Designing a minibinder against translation initiation factor IF-1

The target is translation initiation factor IF-1 from a Limisphaerales bacterium, a small protein that helps the ribosome begin protein synthesis.

Target sequence: MLPADTCRVGAVIVKTLAPGVWQVALPNGHRLVARVRRRELDRAAAAGLGPGSPVEVWVTPGDMSQGLVIFETQNQLKA

The starting design is an 82-residue minibinder: MSLEEKIEKAIKILAKFGKHLSKREMERHIRAIKKAESITIREEKGGAILILRIRLKAGSHIEVTRRMTKKRVETELKVLKQ

A model of the two together, with the target as the first chain:
Amino acid sequence: MLPADTCRVGAVIVKTLAPGVWQVALPNGHRLVARVRRRELDRAAAAGLGPGSPVEVWVTPGDMSQGLVIFETQNQLKA
Amino acid sequence: MSLEEKIEKAIKILAKFGKHLSKREMERHIRAIKKAESITIREEKGGAILILRIRLKAGSHIEVTRRMTKKRVETELKVLKQ
């Protein structure tokens, strides 16, 4: 379950900054740096995440500059 | 009531209902409260609701709703277009 201080938001990848690290945009245009956990780097590469990819990101309201990409909910990308 | 007074009241309410939170979780909740440009506080029997409006860098906003009881603090975030 999510920690009490985190929220899930949908975002779209704008550009790749490094392996497993992206700039993403929220629906209101706010940009933040989203990353995967180290153990999920290969999964992110295999999924082909890049500009245009929709992702779900965990954020904390007190720090909207960064977030963590959630893979268990990425099933919507399998189409 | 001034924003500073609302911040102080919101933190006291969070401390009252957030005793099950770790120190790190409490600090994260307080950080969000201190960043709010407006705060709405609703106190109820056995709980409280805080509604925070936080301005982001580019001028857009998020709205954070915290629903608190003695057993839970639930947080929702709404992405606002302005």

The site includes the target's N-terminal stretch through Val9, the turn from Leu26 to His30, and the segment from Val59 to Met64. The binder meets it with its second helix and its sheet. Every structure and outcome described here is computed, not measured, and real binding may differ. Each design is compared with its parent, the best design up to that point.

R28Y/H29V/I54W/L56Y is predicted to render the binder far less potent at binding the target. In the parent, binder Arg28 and His29 rest against target Asp5, Leu56 lies against target His30 and Met64, and Ile54 grazes target Pro61. The new design has no reliable placement. Losing a positive charge beside an aspartate could hurt, as could crowding the sheet with aromatic rings, but the effects cannot be separated.

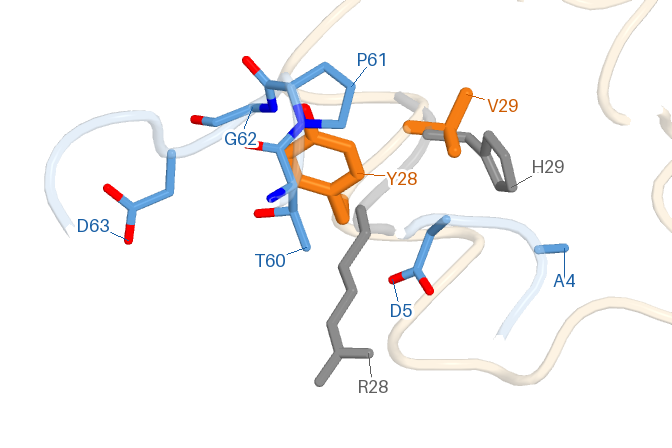
R28Y and H29V laid onto the parent's pose near target Asp5 and Pro61, with old side chains gray, new ones orange and target residues blue. Dashes in these pictures mark polar contacts in a single prediction; the text counts only contacts that most of the models share.

L56N/V73W, within the binding region, is expected to disfavor binding strongly. Again no trustworthy complex emerges. Asparagine replaces the hydrocarbon that covered target His30 and Met64 with a shorter, polar group, while tryptophan adds bulk where binder Val73 only brushed target Ala4. Either could be responsible.

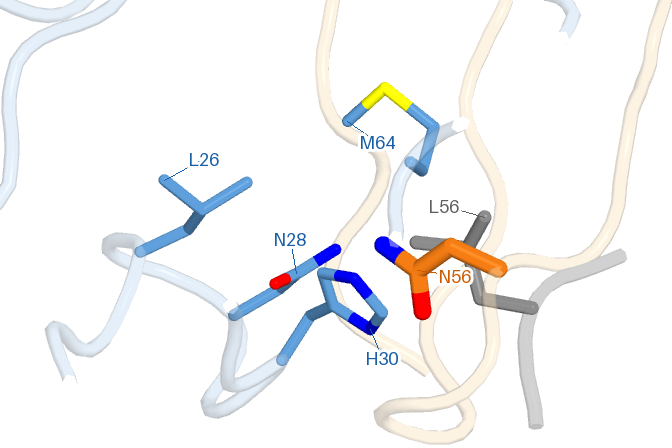
L56N laid onto the parent's pose, with target Leu26, Asn28, His30 and Met64.

The predicted outcome for A58N/S60G/R66I/Q82N, relative to the parent, is a gain. Binder Ala58, in a loop, had no lasting contact, whereas Asn58 hydrogen-bonds to the backbone of target Asn28 and leans on His30. Binder Asn82 also finds the Asn28 backbone. Gly60 gives up the serine's hydrogen bond to that residue, and position 66 stays off the interface. Elsewhere, binder Glu25 now meets target Pro3 and Val79 meets Pro27. The new backbone bonds plausibly outweigh the lost one, though no edit is tested alone. This design becomes the parent.

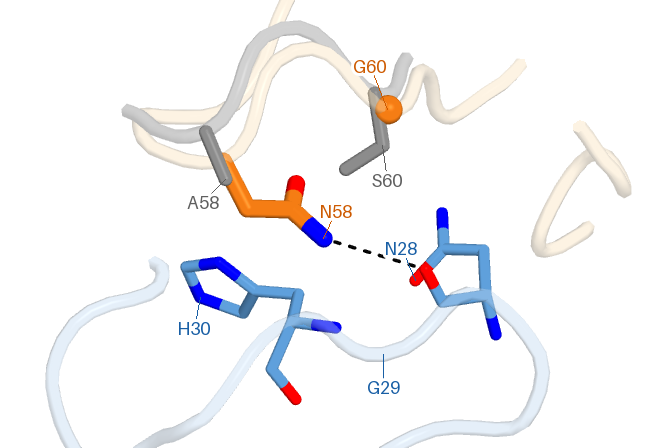
S60G and A58N beside target Asn28, Gly29 and His30.

With N58T/L80Q in place, modelled binding is about the same as for the parent. Binder Thr58 trades the asparagine's contacts for hydrogen bonds to target His30 and the backbone of target Arg31. Gln80 keeps the leucine's bond to target Asn28, which is made through the binder's backbone and so needs no particular side chain. Binder Val79 slips off target Pro27. One small polar residue seems able to stand in for another at 58, and the parent is kept.

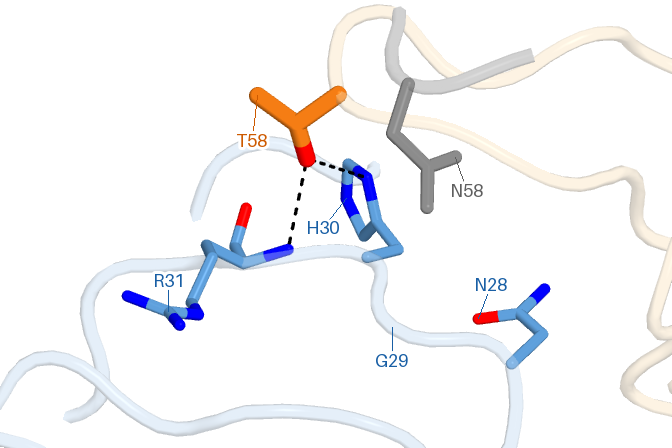
N58T beside target Asn28, Gly29, His30 and Arg31.

With A32R/I54L/L77K/N82Q in place, predicted binding falls sharply. The complex is too uncertain to read. In the parent, binder Leu77 sits among target Cys7, Pro61 and Met64, and Ala32 fits against Pro61. Burying a charge is costly, so lysine and arginine are likely poor matches for these nonpolar surroundings, although the other two edits may contribute.

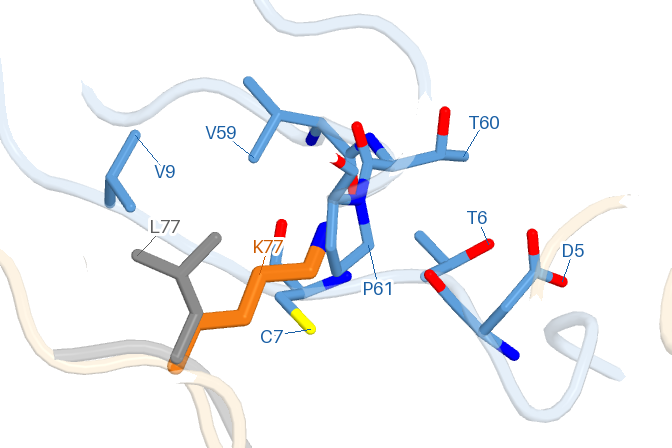
L77K laid onto the parent's pose, with target Cys7, Val9, Val59 and Pro61.

When introduced into the parent, L21M/I54M/L77E/K81R is predicted to impair binding severely. No dependable pose remains. Binder positions 21, 54 and 81 had only glancing contacts and change conservatively, so suspicion falls on Glu77. Charges of both signs have now fared badly there, suggesting that the patch around target Cys7 and Met64 needs a nonpolar partner.

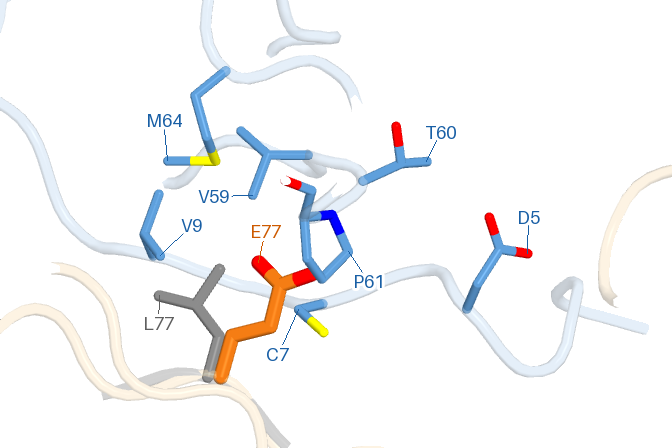
L77E laid onto the parent's pose, with target Cys7, Pro61 and Met64.

E25N/R31Q is expected to render the binder less potent. Binder Glu25, in the second helix, lay against target Pro3 and hydrogen-bonded to the Ala4 backbone, despite the like charge of nearby Asp5. The shorter Asn25 only skims Ala4 and Asp5. Binder Gln31 also loses the arginine's contact with target Gly62. Any relief from repulsion apparently does not repay the lost contacts.

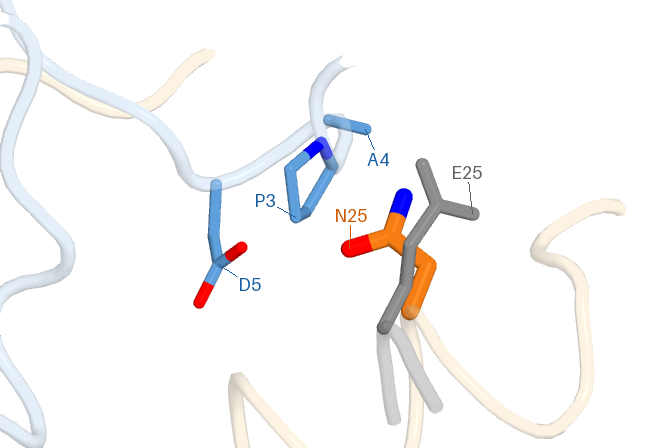
E25N beside target Pro3, Ala4 and Asp5.

V64T/E76K/L77F/L80K, all on or next to the binder's sheet, strongly disfavors binding in the prediction. Phe77 keeps target Cys7 and Met64 and reaches Val9 and Val59, but leaves Pro61. Binder Thr64 still meets Pro61, now joined by Ile54, Lys80 keeps its backbone bond, and Lys76 loses a faint touch on Cys7. Further away, binder His61 loses its backbone bond to target Asn28, Glu25 leaves Pro3, and Val79 leaves Pro27. Perhaps the larger ring shifts the whole binder, so that filling one patch costs contacts elsewhere.

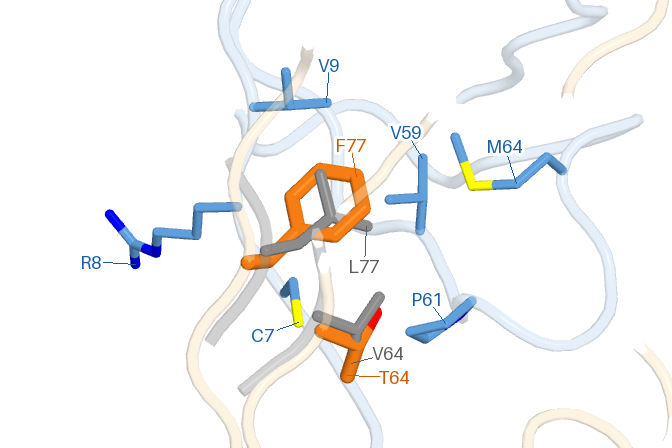
L77F and V64T with target Cys7, Val9, Val59, Pro61 and Met64.

The computed outcome for R28W/R31Y/L56Y/T75A is a large loss. The binder has no credible position on the target. In the parent, its Arg28 forms a salt bridge with target Asp5 and touches Thr60, and its Thr75 hydrogen-bonds to the Ala4 backbone beside Cys7. Tryptophan cannot supply the charge, nor alanine the hydroxyl. Tyrosines also replace the residues facing target Gly62 and Met64, so there are several possible causes.

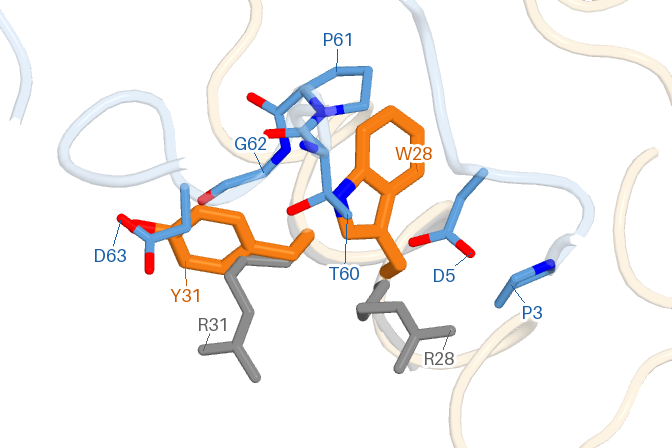
R28W and R31Y laid onto the parent's pose, with target Asp5, Thr60, Gly62 and Asp63.

With E25S/H29K/G60D/E76R in place, predicted binding is far weaker than for the parent. No convincing complex forms. Serine is probably too short to keep the hold of binder Glu25 on target Pro3 and Ala4, and Asp60 adds a side chain close to target Asn28. Lysine in place of binder His29, which lay on Ala4 and Asp5, might seem a good partner for the aspartate, but any benefit is invisible in this combination.

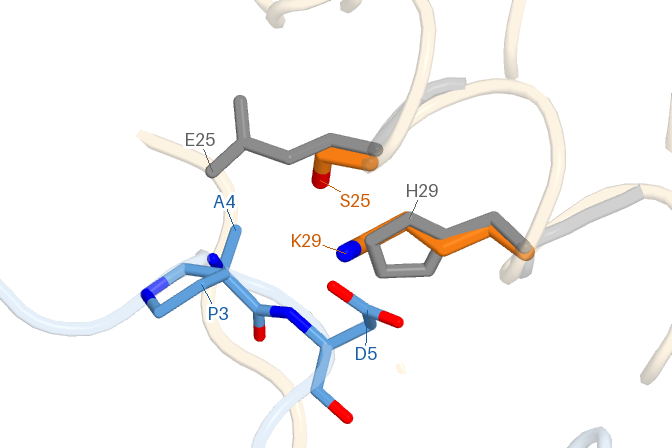
E25S and H29K laid onto the parent's pose, with target Pro3, Ala4 and Asp5.

With E25Y/L56Y/V64L/K81E in place, modelled binding drops steeply. The pose is again unresolved. Three binder residues in contact grow larger: Glu25 by target Ala4, Leu56 by Met64, and Val64 by Pro61. Crowding is a reasonable guess. Every design so far that replaces Leu56 has fared very badly, though always alongside other edits.

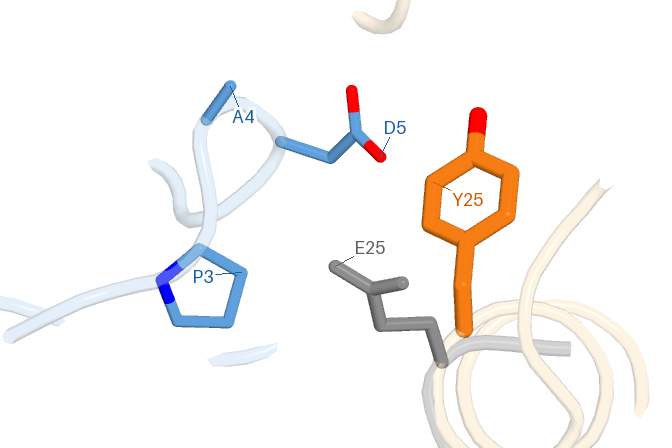
E25Y with target Pro3, Ala4 and Asp5.

When introduced into the parent, A15K/H29L is predicted to improve binding. Binder position 15, in the first helix, makes no lasting contact before or after. Leu29 covers target Ala4 and Asp5 just as the histidine did. Binder Glu25 now also rests on Asp5, while Leu77 loses Pro61. These contacts do not clearly explain the gain. Leucine may fit the alanine better and steady the helix, and Lys15 could act indirectly. Both edits carry forward in the new parent.

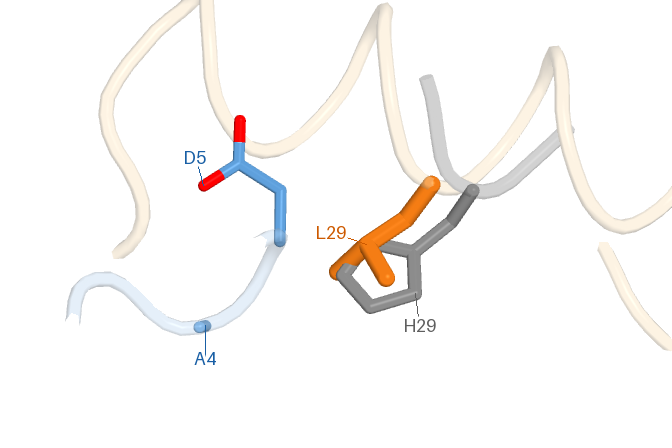
H29L beside target Ala4 and Asp5.

R24F/E25K/R72Y/E76R is expected to render the binder much less potent. Binder Lys25 lies against target Pro3 and Asp5 but lacks the glutamate's hydrogen bond to the Ala4 backbone. Phe24 and Tyr72 lose the arginines' slight contacts with target Asp5 and Met1, Arg76 still grazes Cys7, and Leu77 regains Pro61. Reversing the charge beside Asp5 looks attractive, yet every replacement of Glu25 has come with a loss, which hints that its hydrogen bond matters more than the repulsion.

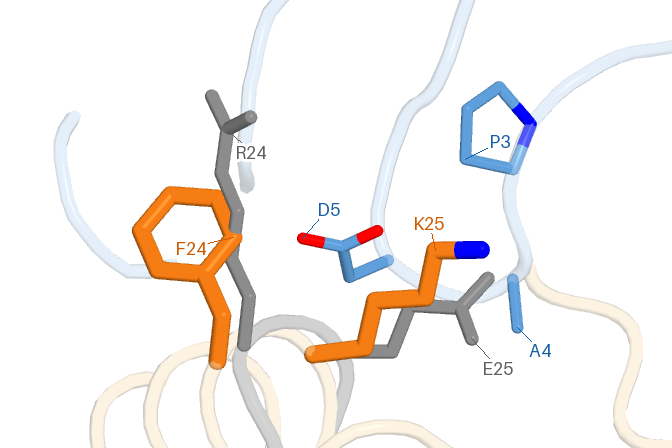
E25K and R24F with target Pro3, Ala4 and Asp5.

R31K/R72E, within the binding region, has a neutral influence on predicted binding. Binder Lys31 keeps the arginine's contact with target Gly62, which glutamine did not, so a long, basic side chain seems sufficient. Binder Glu72 gives up only a marginal touch on target Met1. The parent is unchanged.

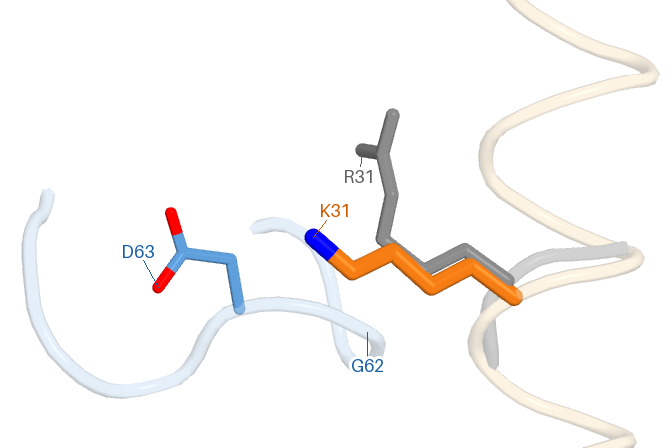
R31K beside target Gly62 and Asp63.

The predicted outcome for M1P/I49V, compared with the parent, is a wash. Neither the binder's first residue nor position 49, in its second strand, holds a contact with the target before or after. The interface is presumably undisturbed, and the edits are not kept.

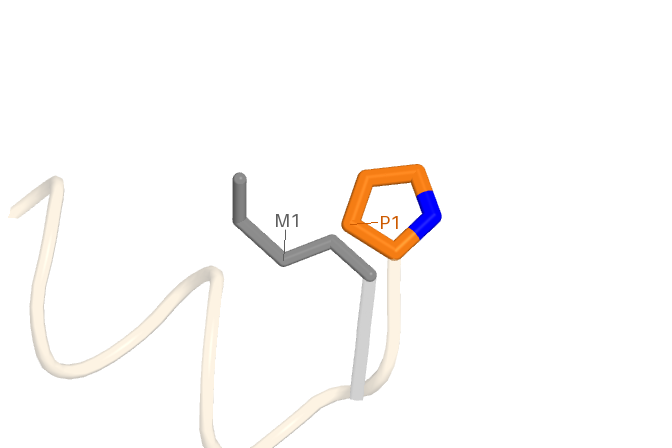
M1P in the binder, with no target residue close enough to be drawn.

With K35S/E76W/V79G/L80F in place, binding is expected to be much weaker than for the parent. Binder Ser35 loses the lysine's hydrogen bond to the backbone of target Gly62. Gly79 abandons the valine's contacts with target Leu26, Pro27 and Asn28. Phe80 takes these over and adds Val9, but the backbone bond from position 80 to Asn28 is gone. Binder Leu77 also leaves target Met64, while Trp76 still only skims Cys7. The aromatic packing apparently cannot make up for these losses.

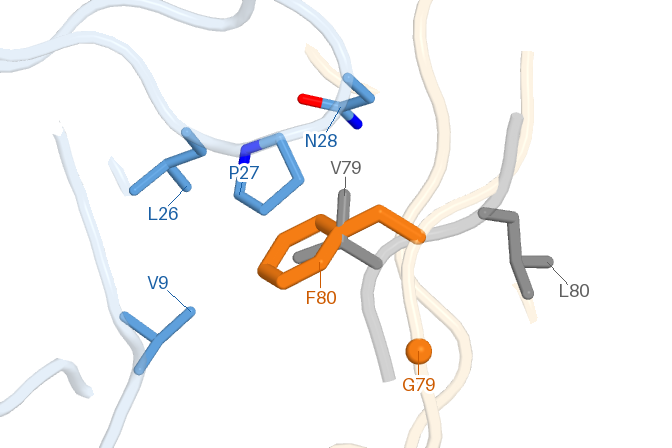
L80F and V79G with target Val9, Leu26, Pro27 and Asn28.

The best design overall combines A58N/S60G/R66I/Q82N with A15K/H29L. It is predicted to bind far better than the starting design, with a confidently modelled interface.

Final sequence: MSLEEKIEKAIKILKKFGKHLSKREMERLIRAIKKAESITIREEKGGAILILRIRLKNGGHIEVTIRMTKKRVETELKVLKN

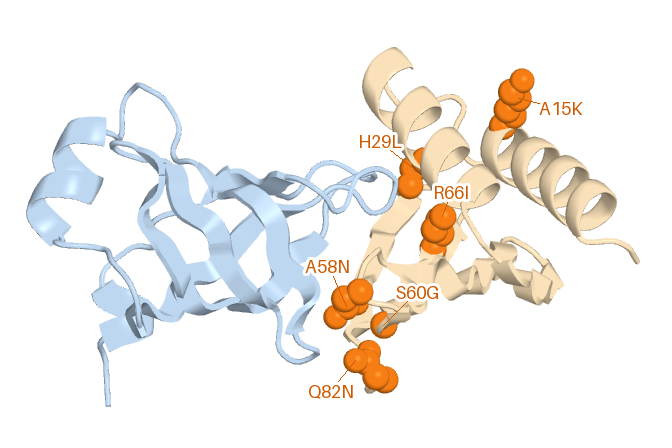
The whole final complex, with the target pale blue, the binder pale orange and the side chains that differ from the start as orange spheres.

The predictions favor a binder that pairs a compact nonpolar center with hydrogen bonds around it, though most edits came in groups, so single preferences remain inferences. In the center, they favor medium-sized aliphatic side chains on the sheet: Leu56, Ile62 and Leu77 against target Met64 and its neighbors His30 and Cys7, Val64 against Pro61, and Val79 against Leu26 and Pro27. At the turn around target Asn28, they favor backbone bonds from binder positions 61 and 80, with a small polar residue, asparagine or threonine, at 58.

Along the helix, the favored set is Glu25 bonding to the target's Ala4 backbone, which Thr75 also reaches from the sheet, Arg28 pairing with Asp5, and Leu29 covering both. Arginine or lysine at 31 and lysine at 35 hold target Gly62, with a small Ala32 against Pro61. The predictions argue against a charge at 77, against stripping side chains that bond to the target's backbone, and against crowding close contacts with large aromatic rings.